# Fitting a nanobody to PhoP

A methionine at the very start of the target chain marks one edge of this site, beside a hydrophobic patch ringed by charged side chains. The target is the alkaline phosphatase synthesis transcriptional regulatory protein PhoP from Methanosarcinales, possibly just one domain of it. The structures here are computed, so every effect on binding is a prediction rather than a measurement.

Target sequence: MPLINVVDDDESIRFMLKLILERAGYDVVEAESGEECLEKFDSIRPDLILLDIKMTGIDGWDVCKQIKERIPAILIPISMLSGMKTEGDLRRSFEYAHADAHIKKPFDRRELLDTVKILLEKSSRS

Starting nanobody: QVQLVESGGGLVQAEGSLRLSCLVSGDIDFNYPKGWYRQAPGKQREFVARIGSDGSAKYADSVRGRFTISKDNSKKTLYLQMGSLQPEDTAVYYCRLLSSPDYWGQGTQVTVSS

Predicted structure:
Amino acid sequence: MPLINVVDDDESIRFMLKLILERAGYDVVEAESGEECLEKFDSIRPDLILLDIKMTGIDGWDVCKQIKERIPAILIPISMLSGMKTEGDLRRSFEYAHADAHIKKPFDRRELLDTVKILLEKSSRS
Amino acid sequence: QVQLVESGGGLVQAEGSLRLSCLVSGDIDFNYPKGWYRQAPGKQREFVARIGSDGSAKYADSVRGRFTISKDNSKKTLYLQMGSLQPEDTAVYYCRLLSSPDYWGQGTQVTVSS
Repeated sequence: MPLINVVDDDESIRFMLKLILERAGYDVVEAESGEECLEKFDSIRPDLILLDIKMTGIDGWDVCKQIKERIPAILIPISMLSGMKTEGDLRRSFEYAHADAHIKKPFDRRELLDTVKILLEKSSRS
Repeated sequence: QVQLVESGGGLVQAEGSLRLSCLVSGDIDFNYPKGWYRQAPGKQREFVARIGSDGSAKYADSVRGRFTISKDNSKKTLYLQMGSLQPEDTAVYYCRLLSSPDYWGQGTQVTVSS
């Protein structure tokens, strides 16, 4: 069963994502901050990271960039989560942070699950 | 209070077998993903095996084919069956519950003599 790391400092968002993902047949592990994610992701060895951009402390773009520097993108896909979808935000997610996807909040459940499925299928081919 | 208590470690000769157990107690859902890690002297703690809520397993390459992770939900117990043990398997073995916050056991020593 794929293990998804959900990284968001908002407990309500983590709870909703956990509920959606578990009902879809995924295991979930949570992190409450970018710092916690960076500390633990290597030992957790998740199959996918869902990463909020706006967090207290280190932001999700910098977290994603640091993970990608340590682990090639094809090994652990990362999707950014954002309340805004400006061209600048999209460019920063893909060009600066090297994220594999960008999902807006509030979540369309079907879009979320389709994105997760596609990302997991890509990583399993490596 | 959530507690993870490992048992079953000890001294064993190369090619031998051990079975580790990890009892999870306290007010926590045992269905969280969980696994085994190990730390050899002078090395960083490394992943050994993980079992998902559905019973599916993932292994580090160094132990695949020799170790088997399993669980008993009714006993709230995680297991690691270790076979064909080698001196390189000598380490302190830790169980971990991948909840939020996560929980670790205190560890159990496994020593494999040549």

Numbering runs sequentially along each chain, with no antibody scheme. Every edit is to the nanobody. Each mutant is built on and compared with the current lead, the best design so far, beginning with the starting nanobody.

## The loops at the rim

Q: A57T edits a CDR2 alanine with no lasting target contact. How is this mutant predicted to bind compared with the current lead?

A: Far more weakly. T57 makes no lasting contact either, and the nanobody's P33 loses touch with target L3. The branched threonine may disturb the loop, but the contacts leave the size of the loss unexplained.

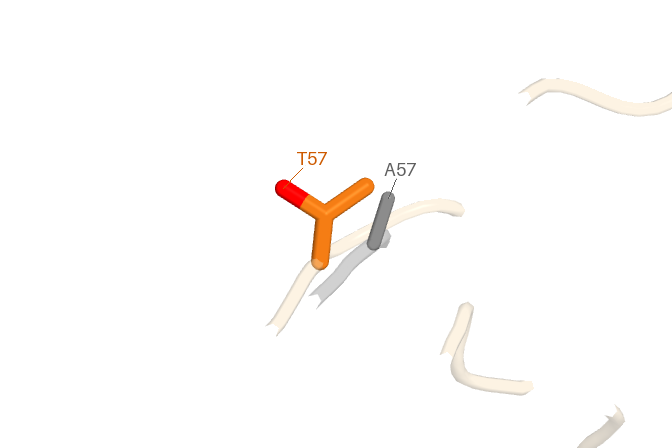
A57T, with no target residue near enough to draw; close-ups show the old side chain in gray, the new in orange and target residues in blue. Dashes in these pictures mark polar contacts in a single prediction; the text follows the consensus of the predictions, so the two can differ.

Q: Y32N replaces a CDR1 tyrosine that grazes target K18, and K58D replaces a CDR2 lysine salt-bridged to target D47. Should I expect binding to stay intact or change?

A: Expect a change for the better, and both edits enter the current lead. N32 still only grazes K18, while D58 gives up the salt bridge. The contacts do not explain the gain, and neither edit can be credited alone.

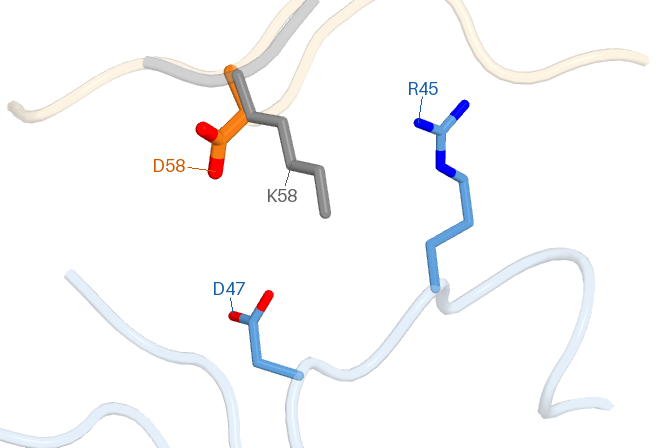
K58D with target R45 and D47.

Q: I28T edits a CDR1 residue without a regular partner, and L98F edits a CDR3 leucine that brushes target L3, V28, V29 and I44. Would this mutant hurt the nanobody's grip?

A: Yes, predicted binding falls sharply. T28 finds no partner, and F98 rests against L3 alone. The ring may fit the patch poorly, though this pair cannot separate the two edits.

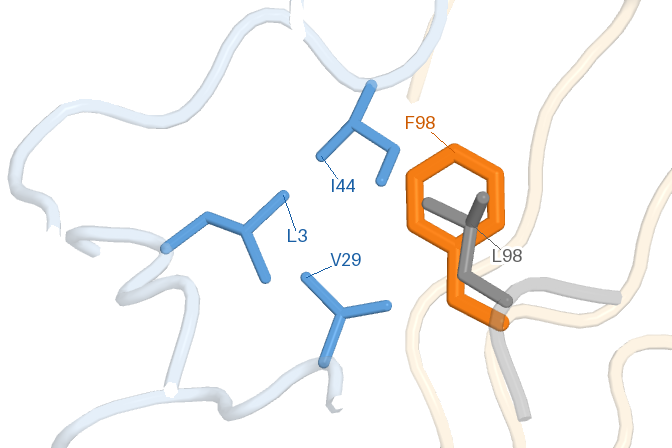
L98F with target L3, V29 and I44.

Q: N32D puts a negative charge where asparagine lightly touches target K18. How does the modelled binding compare with the current lead's?

A: It is much weaker. D32 forms a salt bridge with K18 but also lies near target E22. Repulsion from that glutamate, plus the cost of stripping water from a charge, may outweigh the new pairing.

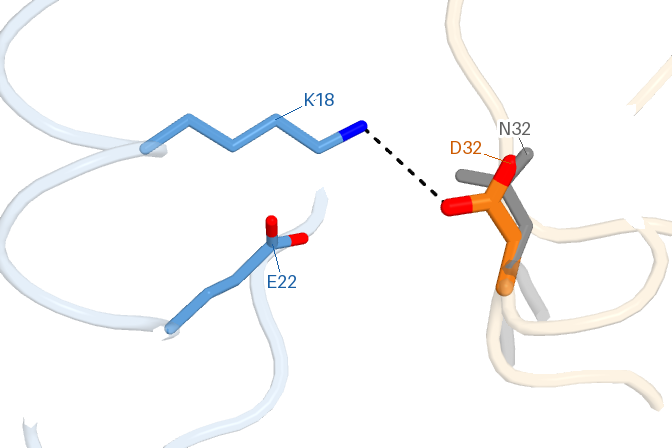
N32D with target K18 and E22.

## The hydrophobic patch and its polar border

Q: L98F now comes alone, replacing the leucine that skims target L3, V28, V29 and I44. Should I expect binding to hold or shift?

A: Expect a large shift for the worse. F98 again leans only on L3, and a new hydrogen bond from nanobody R96 to the backbone of target S43 does not compensate. This edit suffices for a large loss, perhaps because a flat, rigid ring follows the surface less well than leucine.

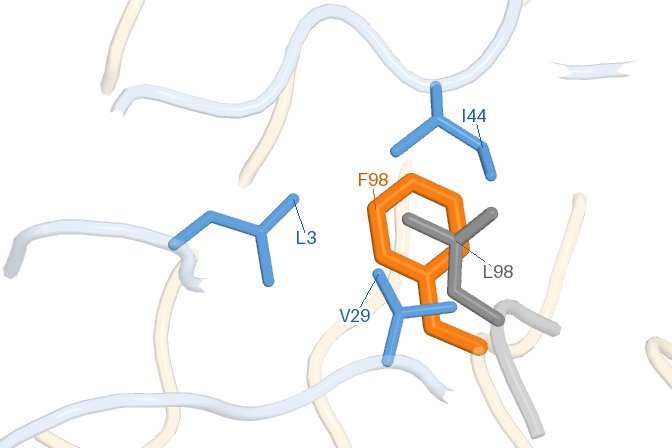
L98F with target L3, V29 and I44.

Q: R50Y replaces a CDR2 arginine that lies against target L3 and hydrogen-bonds to the backbone of target I44 and R45. D102W replaces a CDR3 aspartate salt-bridged to target K40. Would these edits loosen the grip?

A: Yes, greatly in the prediction, which finds no reliable placement for the nanobody. Aromatic rings probably cannot reproduce these polar contacts, but either edit could be responsible.

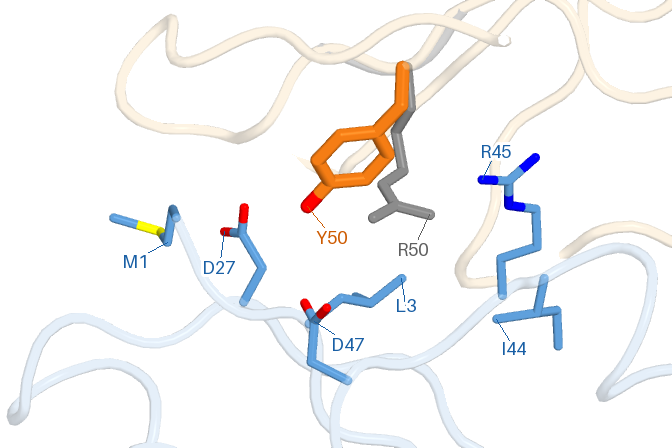
R50Y, overlaid on the current lead's pose, with target L3, I44, R45 and D47.

Q: S53N edits a CDR2 serine that hydrogen-bonds to target D27 through both backbone and side chain. How is the mutant expected to bind?

A: More weakly than the current lead. N53 merely brushes target M1 and D27, and the hydrogen bonds are gone. Asparagine can donate such bonds, but it is probably too long for the spacing that serine fits.

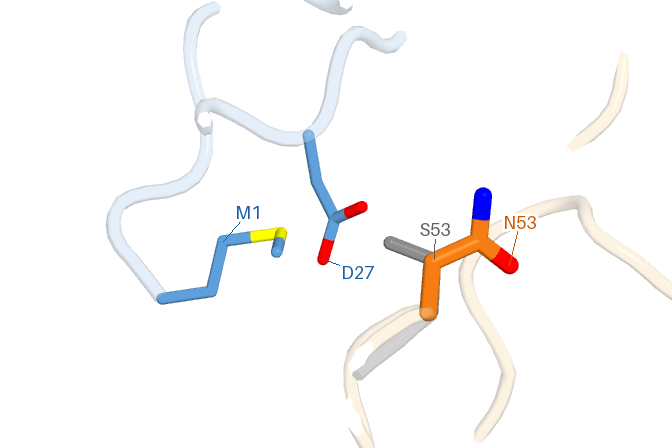
S53N with target M1 and D27.

## Around target S43, I44 and D27

Q: R96T shortens a CDR3 arginine that hydrogen-bonds to target S43. Should I expect that to leave binding intact?

A: No, expect it to become much worse. T96 has no stable contact, and the pose shifts. Nanobody Y37 gains contact with target I44, but nanobody S100 leaves target E30, and nanobody D58 approaches the like charge of target D47. Threonine seems too short to bridge the gap.

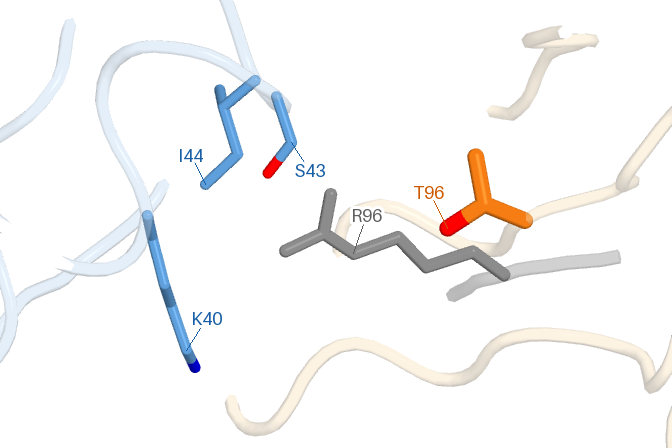
R96T with target K40, S43 and I44.

Q: L98N swaps the leucine lightly touching target L3, V28, V29 and I44 for a polar residue of similar size. Would it weaken the hold?

A: Yes, severely, according to a model that settles on no convincing arrangement. An amide facing these hydrophobic side chains would likely lose water without gaining hydrogen-bond partners. Even light contacts can mark a demanding position.

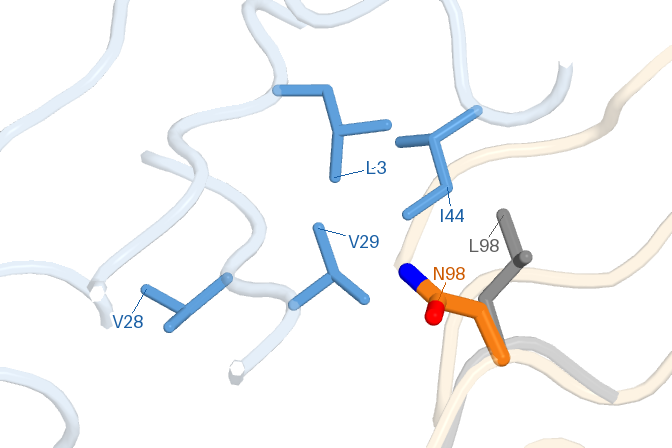
L98N, overlaid on the current lead's pose, with target L3, V28, V29 and I44.

Q: R96Y puts an aromatic ring in place of the arginine bonded to target S43. How does predicted binding compare with the current lead's?

A: It is tighter, and R96Y joins Y32N and K58D in the current lead. Y96 rests on target I44, and the pose shifts. In the nanobody framework, R45 gains a salt bridge with target E39 and contact with target S43, while F47 forms a backbone-to-backbone hydrogen bond with target D42. Nanobody Y37 loses its bond to the S43 backbone, and S100 its packing against target E30. Tyrosine plausibly supplies the reach that threonine lacks, along with a broad face for the isoleucine.

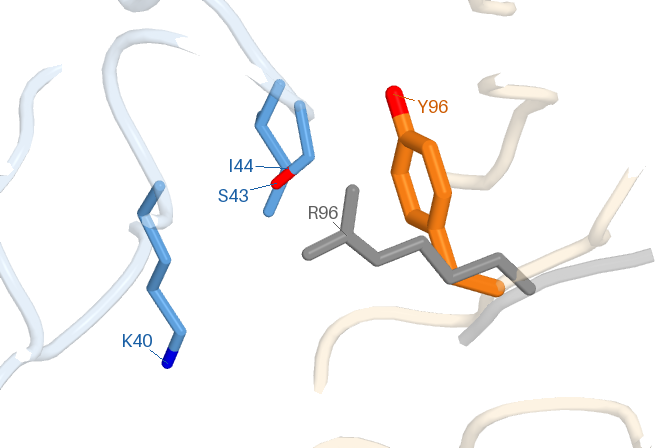
R96Y with target K40, S43 and I44.

Q: P33N replaces a CDR1 proline resting on target D27, and Y96L replaces the tyrosine against target I44. Should I expect binding to be preserved or altered?

A: Expect it to be altered, much for the worse, with no trustworthy pose. Losing proline may loosen CDR1, and leucine may cover I44 less well than a ring. Their shares of the loss are unknown.

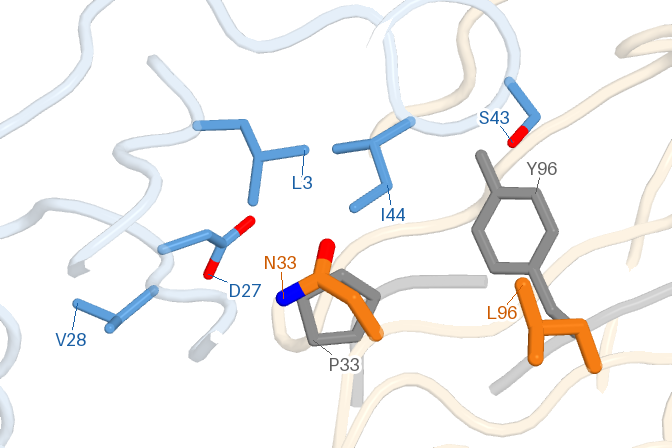
P33N and Y96L with target L3, D27, S43 and I44.

Q: S53V and S56D replace CDR2 serines that hydrogen-bond to target D27 and the backbone of target M1, respectively. Would the grip suffer?

A: Yes, the predicted loss is large, and the nanobody's position becomes uncertain. Neither valine nor a charged aspartate offers a side-chain hydrogen-bond donor, which may matter at either position.

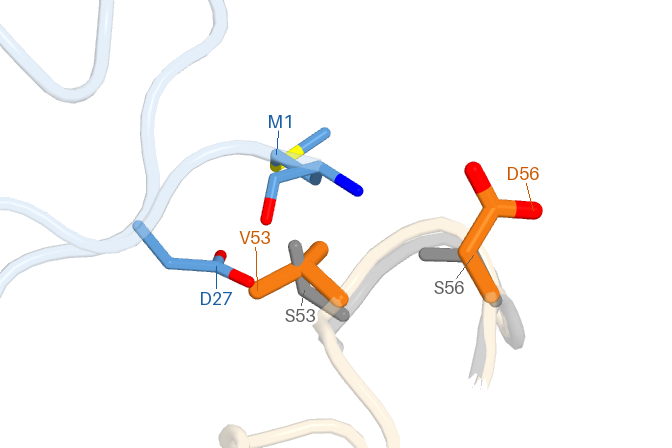
S53V and S56D, overlaid on the current lead's pose, with target M1 and D27.

Q: L98F replaces a leucine now nestled against target L3, V29 and I44, while S99T edits a CDR3 serine that grazes target K18. How is this mutant predicted to bind?

A: More weakly than the current lead. F98 keeps L3 and I44 but loses V29, and T99 brushes V29 and I44. The pose shifts, bringing nanobody Y37 and Y96 into hydrogen bonds with target S43 but undoing the framework contacts gained with R96Y. Phenylalanine again looks a poor fit, although S99T may contribute.

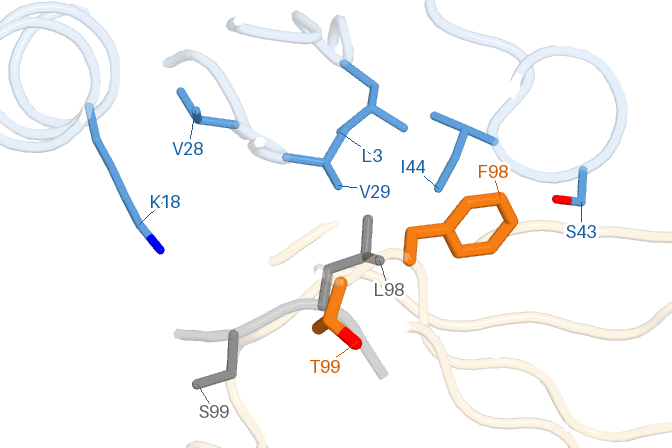
L98F and S99T with target L3, K18, V29 and I44.

## CDR2 along target M1, D27 and D47

Q: R50V replaces the arginine that lies on target L3, bonds to the backbone of target I44 and R45, and forms a salt bridge with target D47. Should I expect binding to hold or change?

A: Expect a steep decline, with no dependable model of the complex. Valine is hydrophobic enough for L3, but it presumably lacks the reach and polar tip that the other partners need.

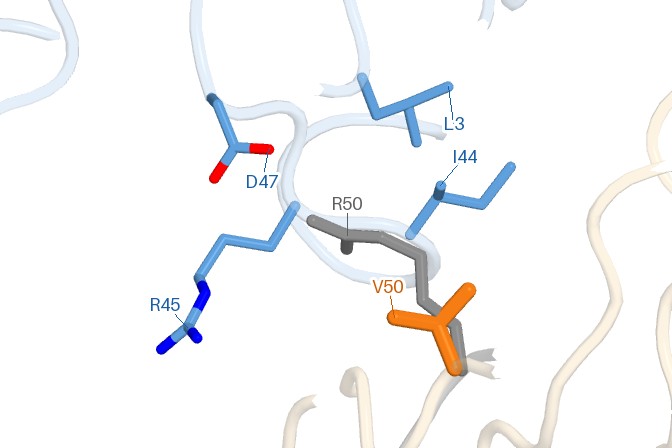
R50V, overlaid on the current lead's pose, with target L3, I44, R45 and D47.

Q: R50K exchanges that arginine for another positive residue, and D54Y replaces a CDR2 aspartate lying against target M1. Would the pair hurt binding?

A: Yes, predicted binding is far weaker, and no clear pose emerges. Lysine may be unable to match arginine's spread of hydrogen bonds, or tyrosine may crowd M1. This mutant cannot distinguish the two.

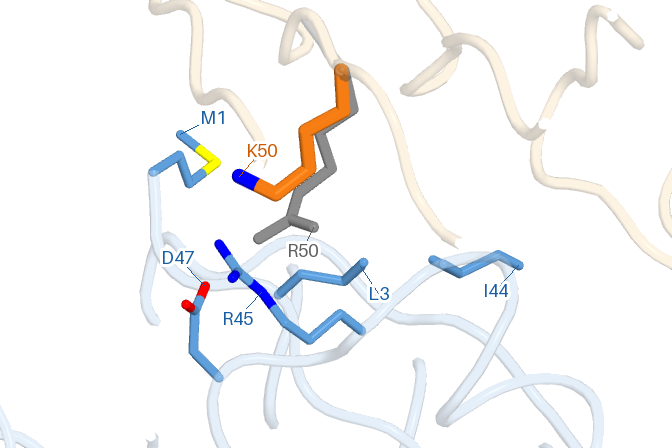
R50K, overlaid on the current lead's pose, with target M1, L3, I44, R45 and D47.

Q: R50F offers a large hydrophobic ring where arginine meets target L3, I44, R45 and D47. How does modelled binding compare with the current lead's?

A: It is much weaker, and the placement is unreliable. Since valine and phenylalanine each fare badly alone, the position likely needs arginine's polar tip, whatever the bulk of the replacement.

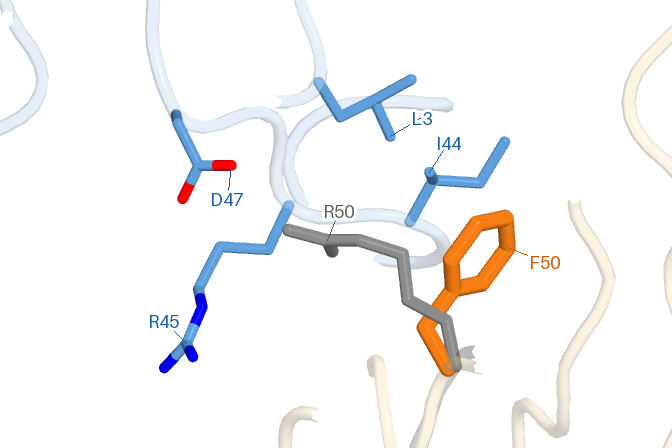
R50F, overlaid on the current lead's pose, with target L3, I44, R45 and D47.

Q: S56P edits the serine bonded to the backbone of target M1. Should I expect binding to stay as it is or change?

A: Expect a major change for the worse, without a credible pose. Proline has no hydroxyl and restricts the backbone, so it may both remove the bond and bend CDR2.

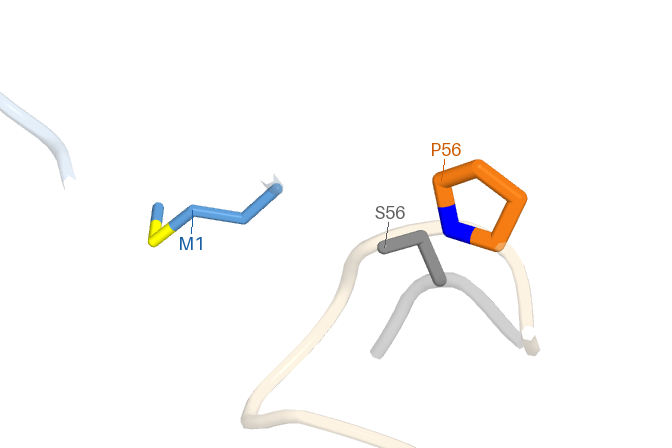
S56P, overlaid on the current lead's pose, with target M1.

Q: G52E replaces a CDR2 glycine that just reaches target D27, and S99Y replaces the CDR3 serine grazing target K18. Would this mutant weaken the grip?

A: Yes, heavily in the model, which cannot place the nanobody with confidence. Glutamate could crowd and repel D27, and tyrosine could be too bulky, but neither is tested alone.

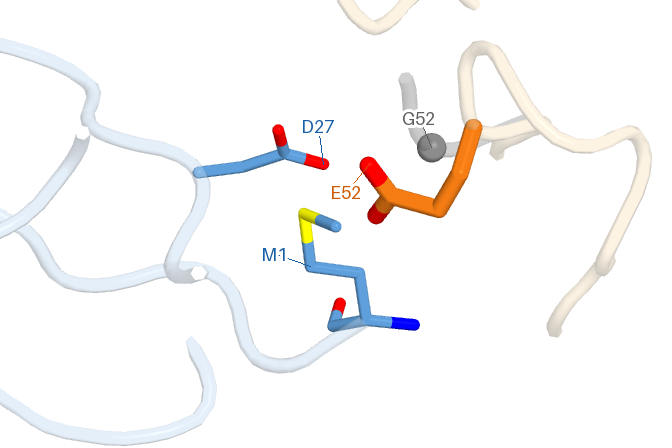
G52E, overlaid on the current lead's pose, with target M1 and D27.

## The assembled interface

The best design overall carries Y32N, K58D and R96Y. It is predicted to bind far better than the starting nanobody, with a confidently modelled interface.

Final nanobody: QVQLVESGGGLVQAEGSLRLSCLVSGDIDFNNPKGWYRQAPGKQREFVARIGSDGSADYADSVRGRFTISKDNSKKTLYLQMGSLQPEDTAVYYCYLLSSPDYWGQGTQVTVSS

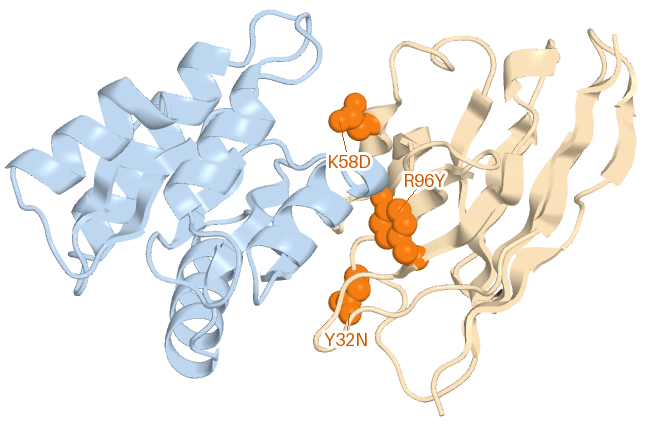
The whole final complex, with the target in pale blue, the nanobody in pale orange and side chains that differ from the start as orange spheres.

The predictions favor covering the target's L3, V29 and I44 patch with leucine at nanobody position 98 and tyrosine at 96. They favor arginine at 50, which combines contact with target L3, backbone hydrogen bonds and a salt bridge to target D47. Small serines at 53 and 56 suit target D27 and M1.

Around these, the modelled interface uses nanobody Y37, R45, F47 and W104 along the target's E39 to R45 stretch. Nanobody D102 pairs with target K40, and S100 bonds to target K18 and E30, though none of these nanobody positions is tested alone.

The predictions disfavor phenylalanine or asparagine at 98, threonine at 96 or 57, hydrophobic replacements at 50, asparagine at 53 and proline at 56. They also disfavor aspartate at 32, where a salt bridge to target K18 comes with a like charge, target E22, close by.